The problem this site posed was one of mixed chemistry. The target was a DinB family protein from Flavobacteriaceae, and the patch in question carried acidic residues (Glu13, Glu95, Asp97, Asp98), a basic one (Lys59), a cluster of histidines (His68, His159, His162, His163) and exposed aromatic rings such as Phe14 and Tyr18. A binder had to set charge against opposite charge, give the polar groups hydrogen-bonding partners, and still cover the rings with nonpolar surface. Every structure and outcome below was computed, and no experiment has yet tested any of them.

Target sequence: MKVTSLSPSEYPEFYKTYIDKVPTDLDLLEALEKGRTTVLDAFKSIPEAKLSWRYASGKWTIKEVFQHIIDTERVFSYRCFRISRRDKTNLPGFEQDDFVATSNANEKSLDDLIEAYEAVRRNTMVLLKEMSETEFKHLGLVSGNPMSARAAAFVIVGHEIHHLQVLQQKYL

The binder was a 65-residue miniprotein. Each step tried one or two substitutions on the template, the best design so far, and the template changed only when a variant was predicted to do better.

Starting binder: MTDLEQYQALAASPDRNSPEVRKERRDLLMRMLTSLRAQQRAAPSPDLKAQTEAVHALNEEIDFG

In silico complex, binder last:
Amino acid sequence: MKVTSLSPSEYPEFYKTYIDKVPTDLDLLEALEKGRTTVLDAFKSIPEAKLSWRYASGKWTIKEVFQHIIDTERVFSYRCFRISRRDKTNLPGFEQDDFVATSNANEKSLDDLIEAYEAVRRNTMVLLKEMSETEFKHLGLVSGNPMSARAAAFVIVGHEIHHLQVLQQKYL
Amino acid sequence: MTDLEQYQALAASPDRNSPEVRKERRDLLMRMLTSLRAQQRAAPSPDLKAQTEAVHALNEEIDFG
């Protein structure tokens, strides 16, 4: 399925900027696989000395940006999973700065971050491959707003594209 | 003060990129987007659409600026 199949009713207005970044010519699984290779190539190309650099006071290091990409996929893969199973629980938001602050991202090697990213992406891909078209369209609640399982999955795609743009424009 | 006025004050402050201030800025934008969607659903207008697009631009600035 392609992102153009989403109705605006399937996600909170807040996530529209991520949905809008998803390539319209790729199926969801293709976009995730292309995203995986693009993210890995981008972070592997960065000199070790720069991985701890911030472009301004109060901004994340490059390692912290990568950690945030990983964290967000964990959260949205979890949301996708629960919503696909007809879970009607109002799923909580998360505080991205608090998650980054408690992650010890700057103490991790690039290889550790890559391992985590690949493991999380593999888990996401296994989940999505077993889901039916009906399960993808199921609506749940995130911070009191309707969200479909497939919308949560597409946010993973758009969110990492967004942060690659930040990386390219501000760090590199 | 309105949510927008409060956002603008936080965004102009020297500590605008601290974790606490970024959280407040993001929470204000999320609240504004939720309210604008409800207003647009109740009484659609080009002005509400334009305001929604402006708030989205502010939300992107949290990561880029």

The opening step combined R22Y and N59V. Arg22, on the binder's second helix, formed a salt bridge with the target's Asp97 and hydrogen-bonded to the backbone of Gly58, though it also sat near the like-charged Lys59. Asn59, in a loop, rested against Phe14. The double variant was far less likely to bind, by the model, and the template stayed as it was. Neither new side chain could be placed reliably. Tyrosine has no positive charge to offer Asp97, which may have contributed, but the pair was never separated.

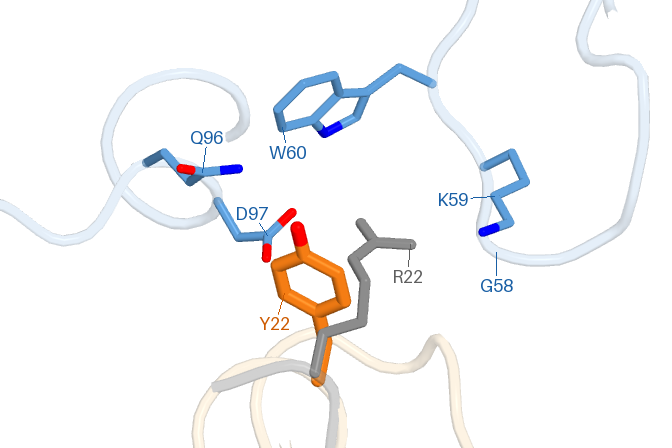
R22Y, with the old side chain in gray, the new one in orange, and the target's Gly58, Lys59, Trp60, Gln96 and Asp97 in blue. Only one of the repeated predictions is pictured each time, with dashes for its possible hydrogen bonds; a bond that most other predictions lack is treated as absent in the text.

Next came E60W alone. Glu60, in the loop near the binder's C-terminus, formed a salt bridge with the target's Lys21. By the model, this variant was less likely to bind than the template, which was kept. No dependable contacts could be read for Trp60. A likely reason is that tryptophan, though large, carries no negative charge to pair with lysine.

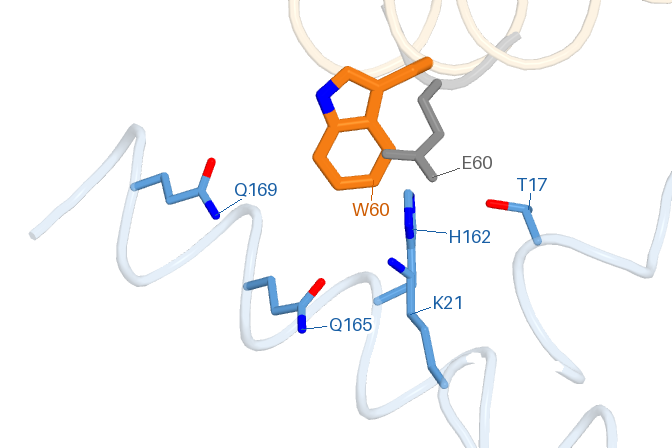
E60W beside the target's Thr17, Lys21, His162, Gln165 and Gln169.

The following step joined H56L and D63T. His56, on the third helix, touched Glu13 and Thr17 and hydrogen-bonded to Glu13. Asp63, in the C-terminal loop, hydrogen-bonded to His162 through its side chain and to Tyr55 through its backbone. The model judged the pair far less likely to bind, so the template was unchanged. The new residues had no trustworthy placement. Threonine can still hydrogen-bond but lacks aspartate's charge, which may matter beside histidines; the leucine could equally have been at fault.

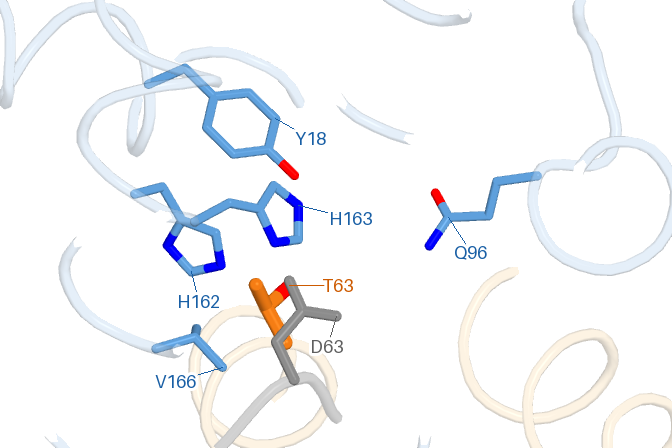
D63T near the target's Tyr18, Gln96, His162, His163 and Val166.

K23Y and F64H were then tried together. Lys23, on the second helix, lay against Glu95 and formed a salt bridge with it. Phe64, near the end of the chain, covered Gln165, Val166 and Gln169, while its backbone hydrogen-bonded to Lys170. The result was far less likely to bind, by the model, and was not carried forward. Its contacts could not be read with confidence. Tyrosine gives up lysine's charge and histidine is more polar than phenylalanine, so either change could plausibly have hurt.

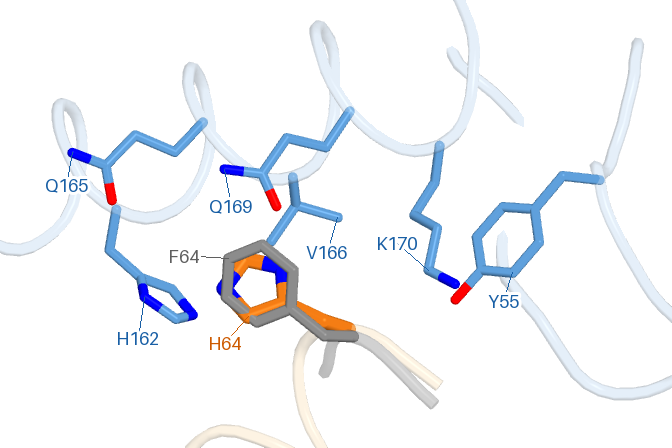
F64H near the target's Tyr55, His162, Gln165, Val166, Gln169 and Lys170.

R22Y returned, this time with R37K. Arg22 had the contacts already described. Arg37, further along the same helix, formed a salt bridge with Glu13, touched Pro12 and hydrogen-bonded to the backbone of Tyr11. The variant was less likely to bind, by the model, and the template held. Neither replacement was placed reliably. Since lysine keeps the positive charge at position 37, the loss of charge at position 22 is the simpler suspect, though not a proven one.

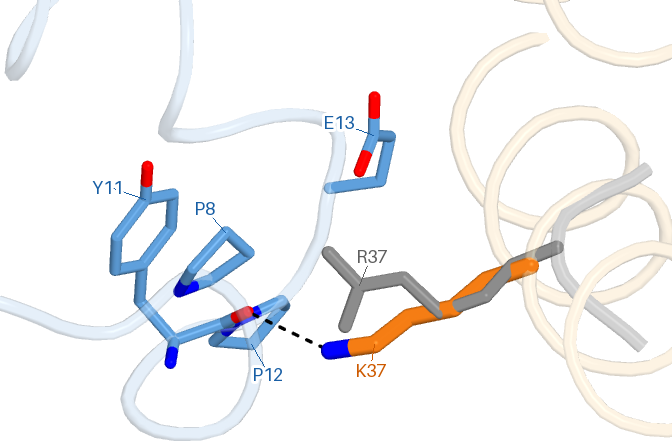
R37K beside the target's Pro8, Tyr11, Pro12 and Glu13.

Attention moved to the chain end with F64M and G65Q. Phe64 still covered Gln165, Val166 and Gln169, and Gly65 made only slight contact with Tyr55 and Lys59. By the model this pair was far less likely to bind, and it was set aside. The new contacts were again uncertain. Methionine is nonpolar but has no aromatic ring, which may be a poorer match here; the glutamine's share is unknown.

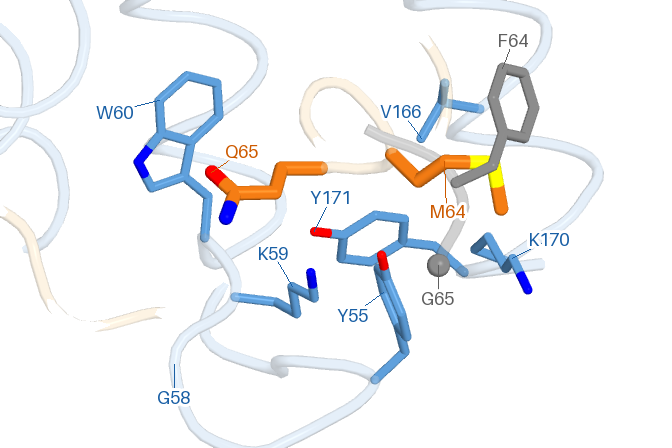
F64M and G65Q near the target's Tyr55, Gly58, Lys59, Trp60, Val166, Lys170 and Tyr171.

L33K was tested by itself. Leu33, in the middle of the second helix, lay against Glu13 and Phe14. Would a positive charge near Glu13 repay the loss of a nonpolar side chain? The model said no: the variant was far less likely to bind, and the template remained. Lys33 had no reliable pose. The probable cost was putting a charged group where leucine had covered the ring of Phe14.

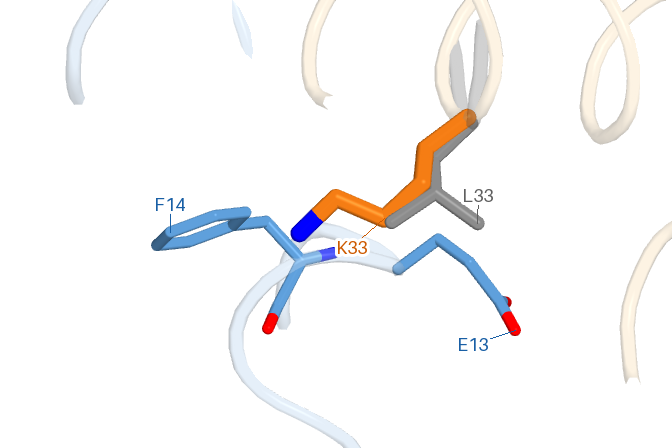
L33K beside the target's Glu13 and Phe14.

Next, H56R was paired with N59L. His56 bonded to Glu13 and touched Thr17, while Asn59 touched Phe14. This combination too was far less likely to bind, by the model, and was dropped. Neither side chain settled into a credible position. Arginine could in principle pair with Glu13, so charge alone does not explain the result, and the contacts offer no clear cause.

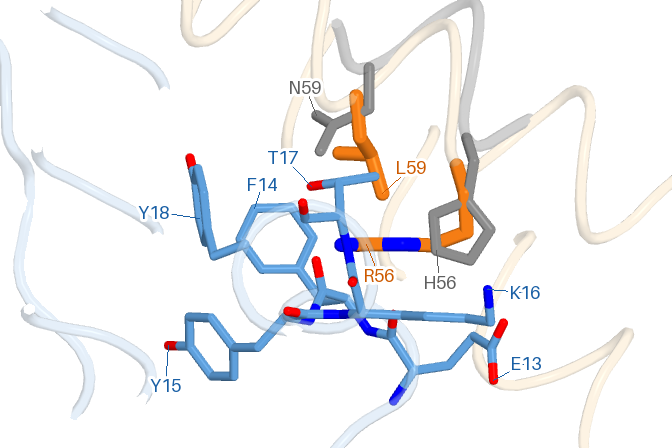
H56R and N59L near the target's Glu13, Phe14, Tyr15, Lys16, Thr17 and Tyr18.

The step after that combined L29K and E61D. Neither Leu29, on the second helix, nor Glu61, in the C-terminal loop, had a steady contact with the target. The variant was more likely to bind, by the model, and became the new template. Lys29 still touched nothing steadily, but Asp61 now formed a salt bridge with Lys59 and a hydrogen bond with Tyr55. The whole pose shifted as well: Asp63 exchanged its bond to His162 for bonds to Tyr18 and His68, and Asn59 left Phe14. Aspartate keeps glutamate's charge on a shorter side chain, which may have suited this spot better.

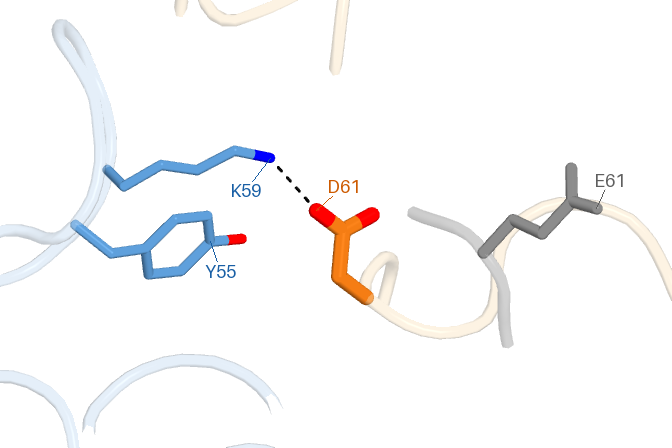
E61D beside the target's Tyr55 and Lys59.

On this new template, H56L and D63T were tried again. His56 now hydrogen-bonded to Glu13 and Thr17, and Asp63 to Tyr18, His68, His159 and His163. The pair was once more far less likely to bind, by the model, and the template stood. The replacements had no reliable contacts. Threonine's lack of charge among those histidines remains a reasonable explanation, still entangled with the change at position 56.

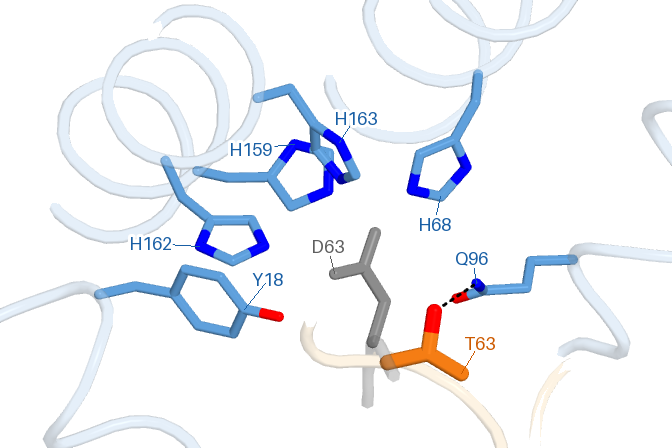
D63T near the target's Tyr18, His68, Gln96, His159, His162 and His163.

R26Y and E53F followed. Arg26, on the second helix, formed a salt bridge with Glu95, while Glu53, on the third, had no steady contact. The model rated the variant far less likely to bind, and it was not kept. Neither new ring was placed with confidence. Losing the positive charge opposite Glu95 probably counted, although the added phenylalanine cannot be excluded.

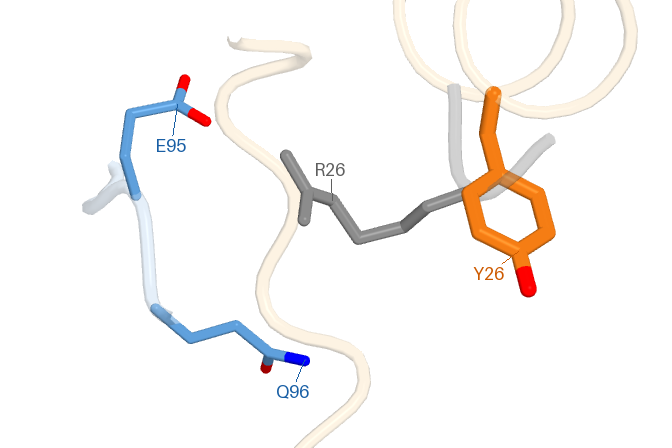
R26Y beside the target's Glu95 and Gln96.

N59D was then made alone. Since the pose had shifted, Asn59 had touched nothing steadily. With aspartate there, the design was more likely to bind, by the model, and it became the template. Asp59 made no steady contact either. Elsewhere, Arg26 gained a salt bridge with Asp97 and contact with Gln96, while Asn17 lost a bond to the backbone of Ser57 and Pro19 lost touch with Asp97. The contacts do not show how the substitution itself helped.

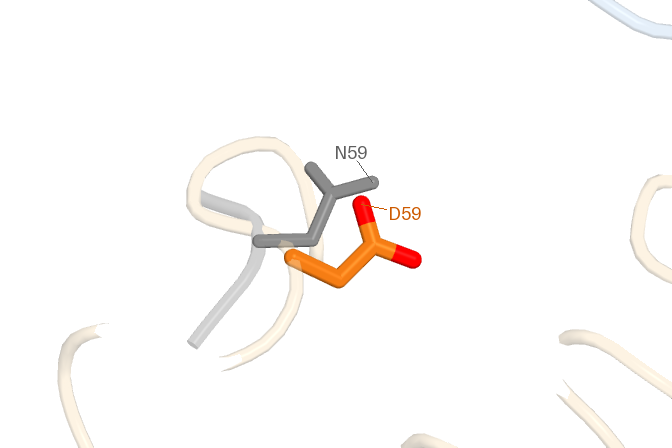
N59D, with no target residue close enough to be drawn.

N17L and D61Q came next. Asn17, in a loop, hydrogen-bonded to Lys59 and lay against it and Gly58; Asp61 formed a salt bridge with the same lysine. The double variant was far less likely to bind, by the model, so the template was retained. No contacts could be trusted for Leu17 or Gln61. Leucine cannot hydrogen-bond through its side chain and glutamine has no charge, so Lys59 probably lost favorable partners.

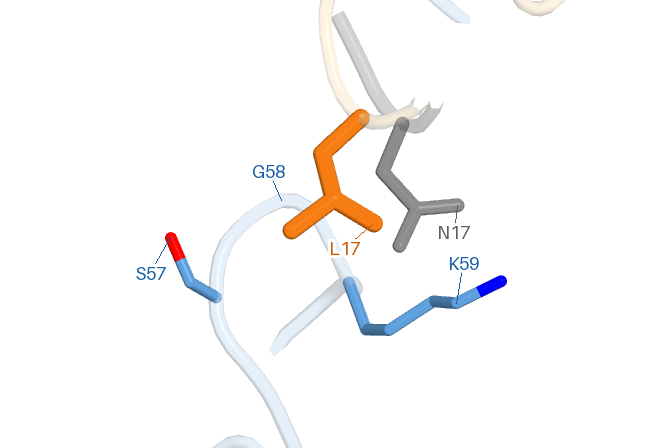
N17L beside the target's Ser57, Gly58 and Lys59.

L33I and T52I made a gentler test of nonpolar shape. Leu33 covered Glu13 and Phe14, and Thr52, on the third helix, rested against Glu13. Even so, the variant was far less likely to bind, by the model, and the template was kept. Ile33 preserved both contacts, while Ile52 had little left with Glu13. Arg26 also lost Gln96 and Asp97, though Asp63 and Glu60 gained contacts. These mixed changes do not account for so large a drop.

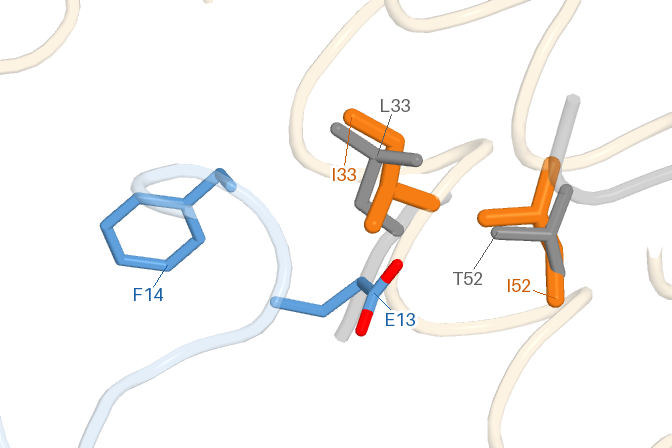
L33I and T52I beside the target's Glu13 and Phe14.

Then R26M was joined with D63A. Arg26 formed salt bridges with Glu95 and Asp97, and Asp63 hydrogen-bonded to Tyr18, His68, His159 and His163, with a backbone bond to Gln96. By the model the variant was far less likely to bind, and it went no further. Neither new residue had a dependable pose. Both substitutions removed a charge from a side chain with several polar partners, a plausible cause, though the two effects cannot be divided.

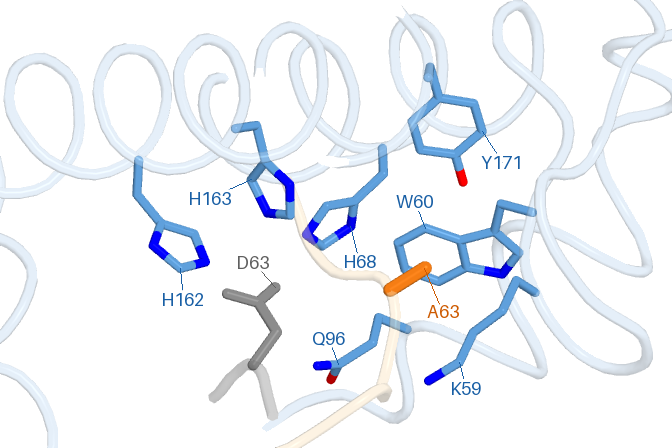
D63A near the target's Lys59, Trp60, His68, Gln96, His162, His163 and Tyr171.

K23R was combined with R25K. Lys23 lay against Glu95 in a salt bridge, and Arg25, on the same helix, touched nothing steadily. This variant was more likely to bind, by the model, and replaced the template. Arg23 kept Glu95 and added a salt bridge with Asp98; Lys25 remained without contact. Pro19 met Asp97 again, while Arg26 gave up Asp97 but hydrogen-bonded to Gln96. Keeping the charge while reaching a second acidic residue probably helped.

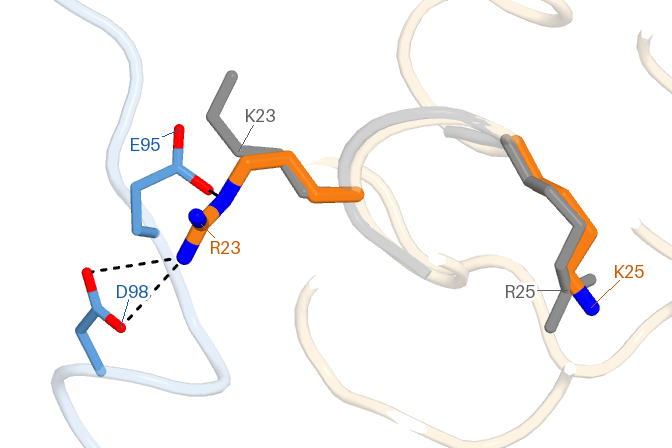
K23R and R25K, with the target's Glu95 and Asp98.

That variant was the best of the series, carrying L29K, E61D, N59D, K23R and R25K, and it was far more likely to bind than the starting design, by the model.

Best binder: MTDLEQYQALAASPDRNSPEVRREKRDLKMRMLTSLRAQQRAAPSPDLKAQTEAVHALDEDIDFG

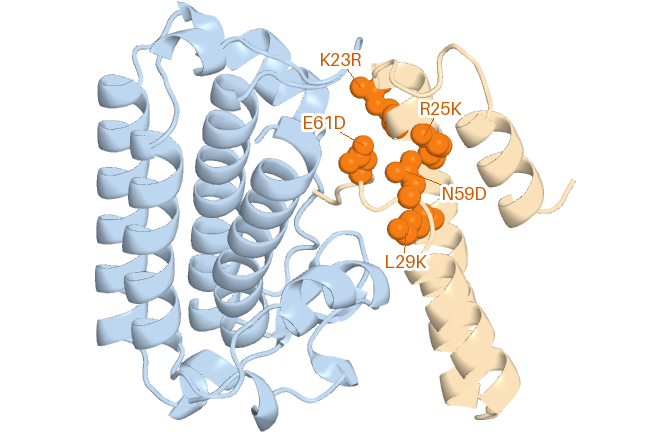
The whole complex, with the target in pale blue, the binder in pale orange, and the side chains that differ from the start as orange spheres.

Taken together, the predictions favored a binder whose second helix sets positive charge against the target's acidic residues: arginine at 22 for Asp97, at 23 for Glu95 and Asp98, at 26 for Glu95, and at 37 for Glu13. Uncharged replacements at 22, 23 and 26 all fared badly, though always alongside another substitution. Position 33 wanted a nonpolar side chain over Phe14: lysine alone was costly, and isoleucine, tested only with T52I, gave no support for straying from leucine. In the C-terminal loop, aspartate at 61 suited Lys59, and aspartate at 63 suited Tyr18 and the histidines. Phenylalanine was favored at 64, where in the best design it covered Phe14, Tyr15 and Tyr18. Asparagine at 17 and histidine at 56 were also best left alone, on less certain evidence, because their replacements were never tested singly. What the model warned against was removing charge from a paired position, or placing charge where a ring needs cover. It also left a caution: N59D helped without touching the target, so contacts alone do not explain every gain.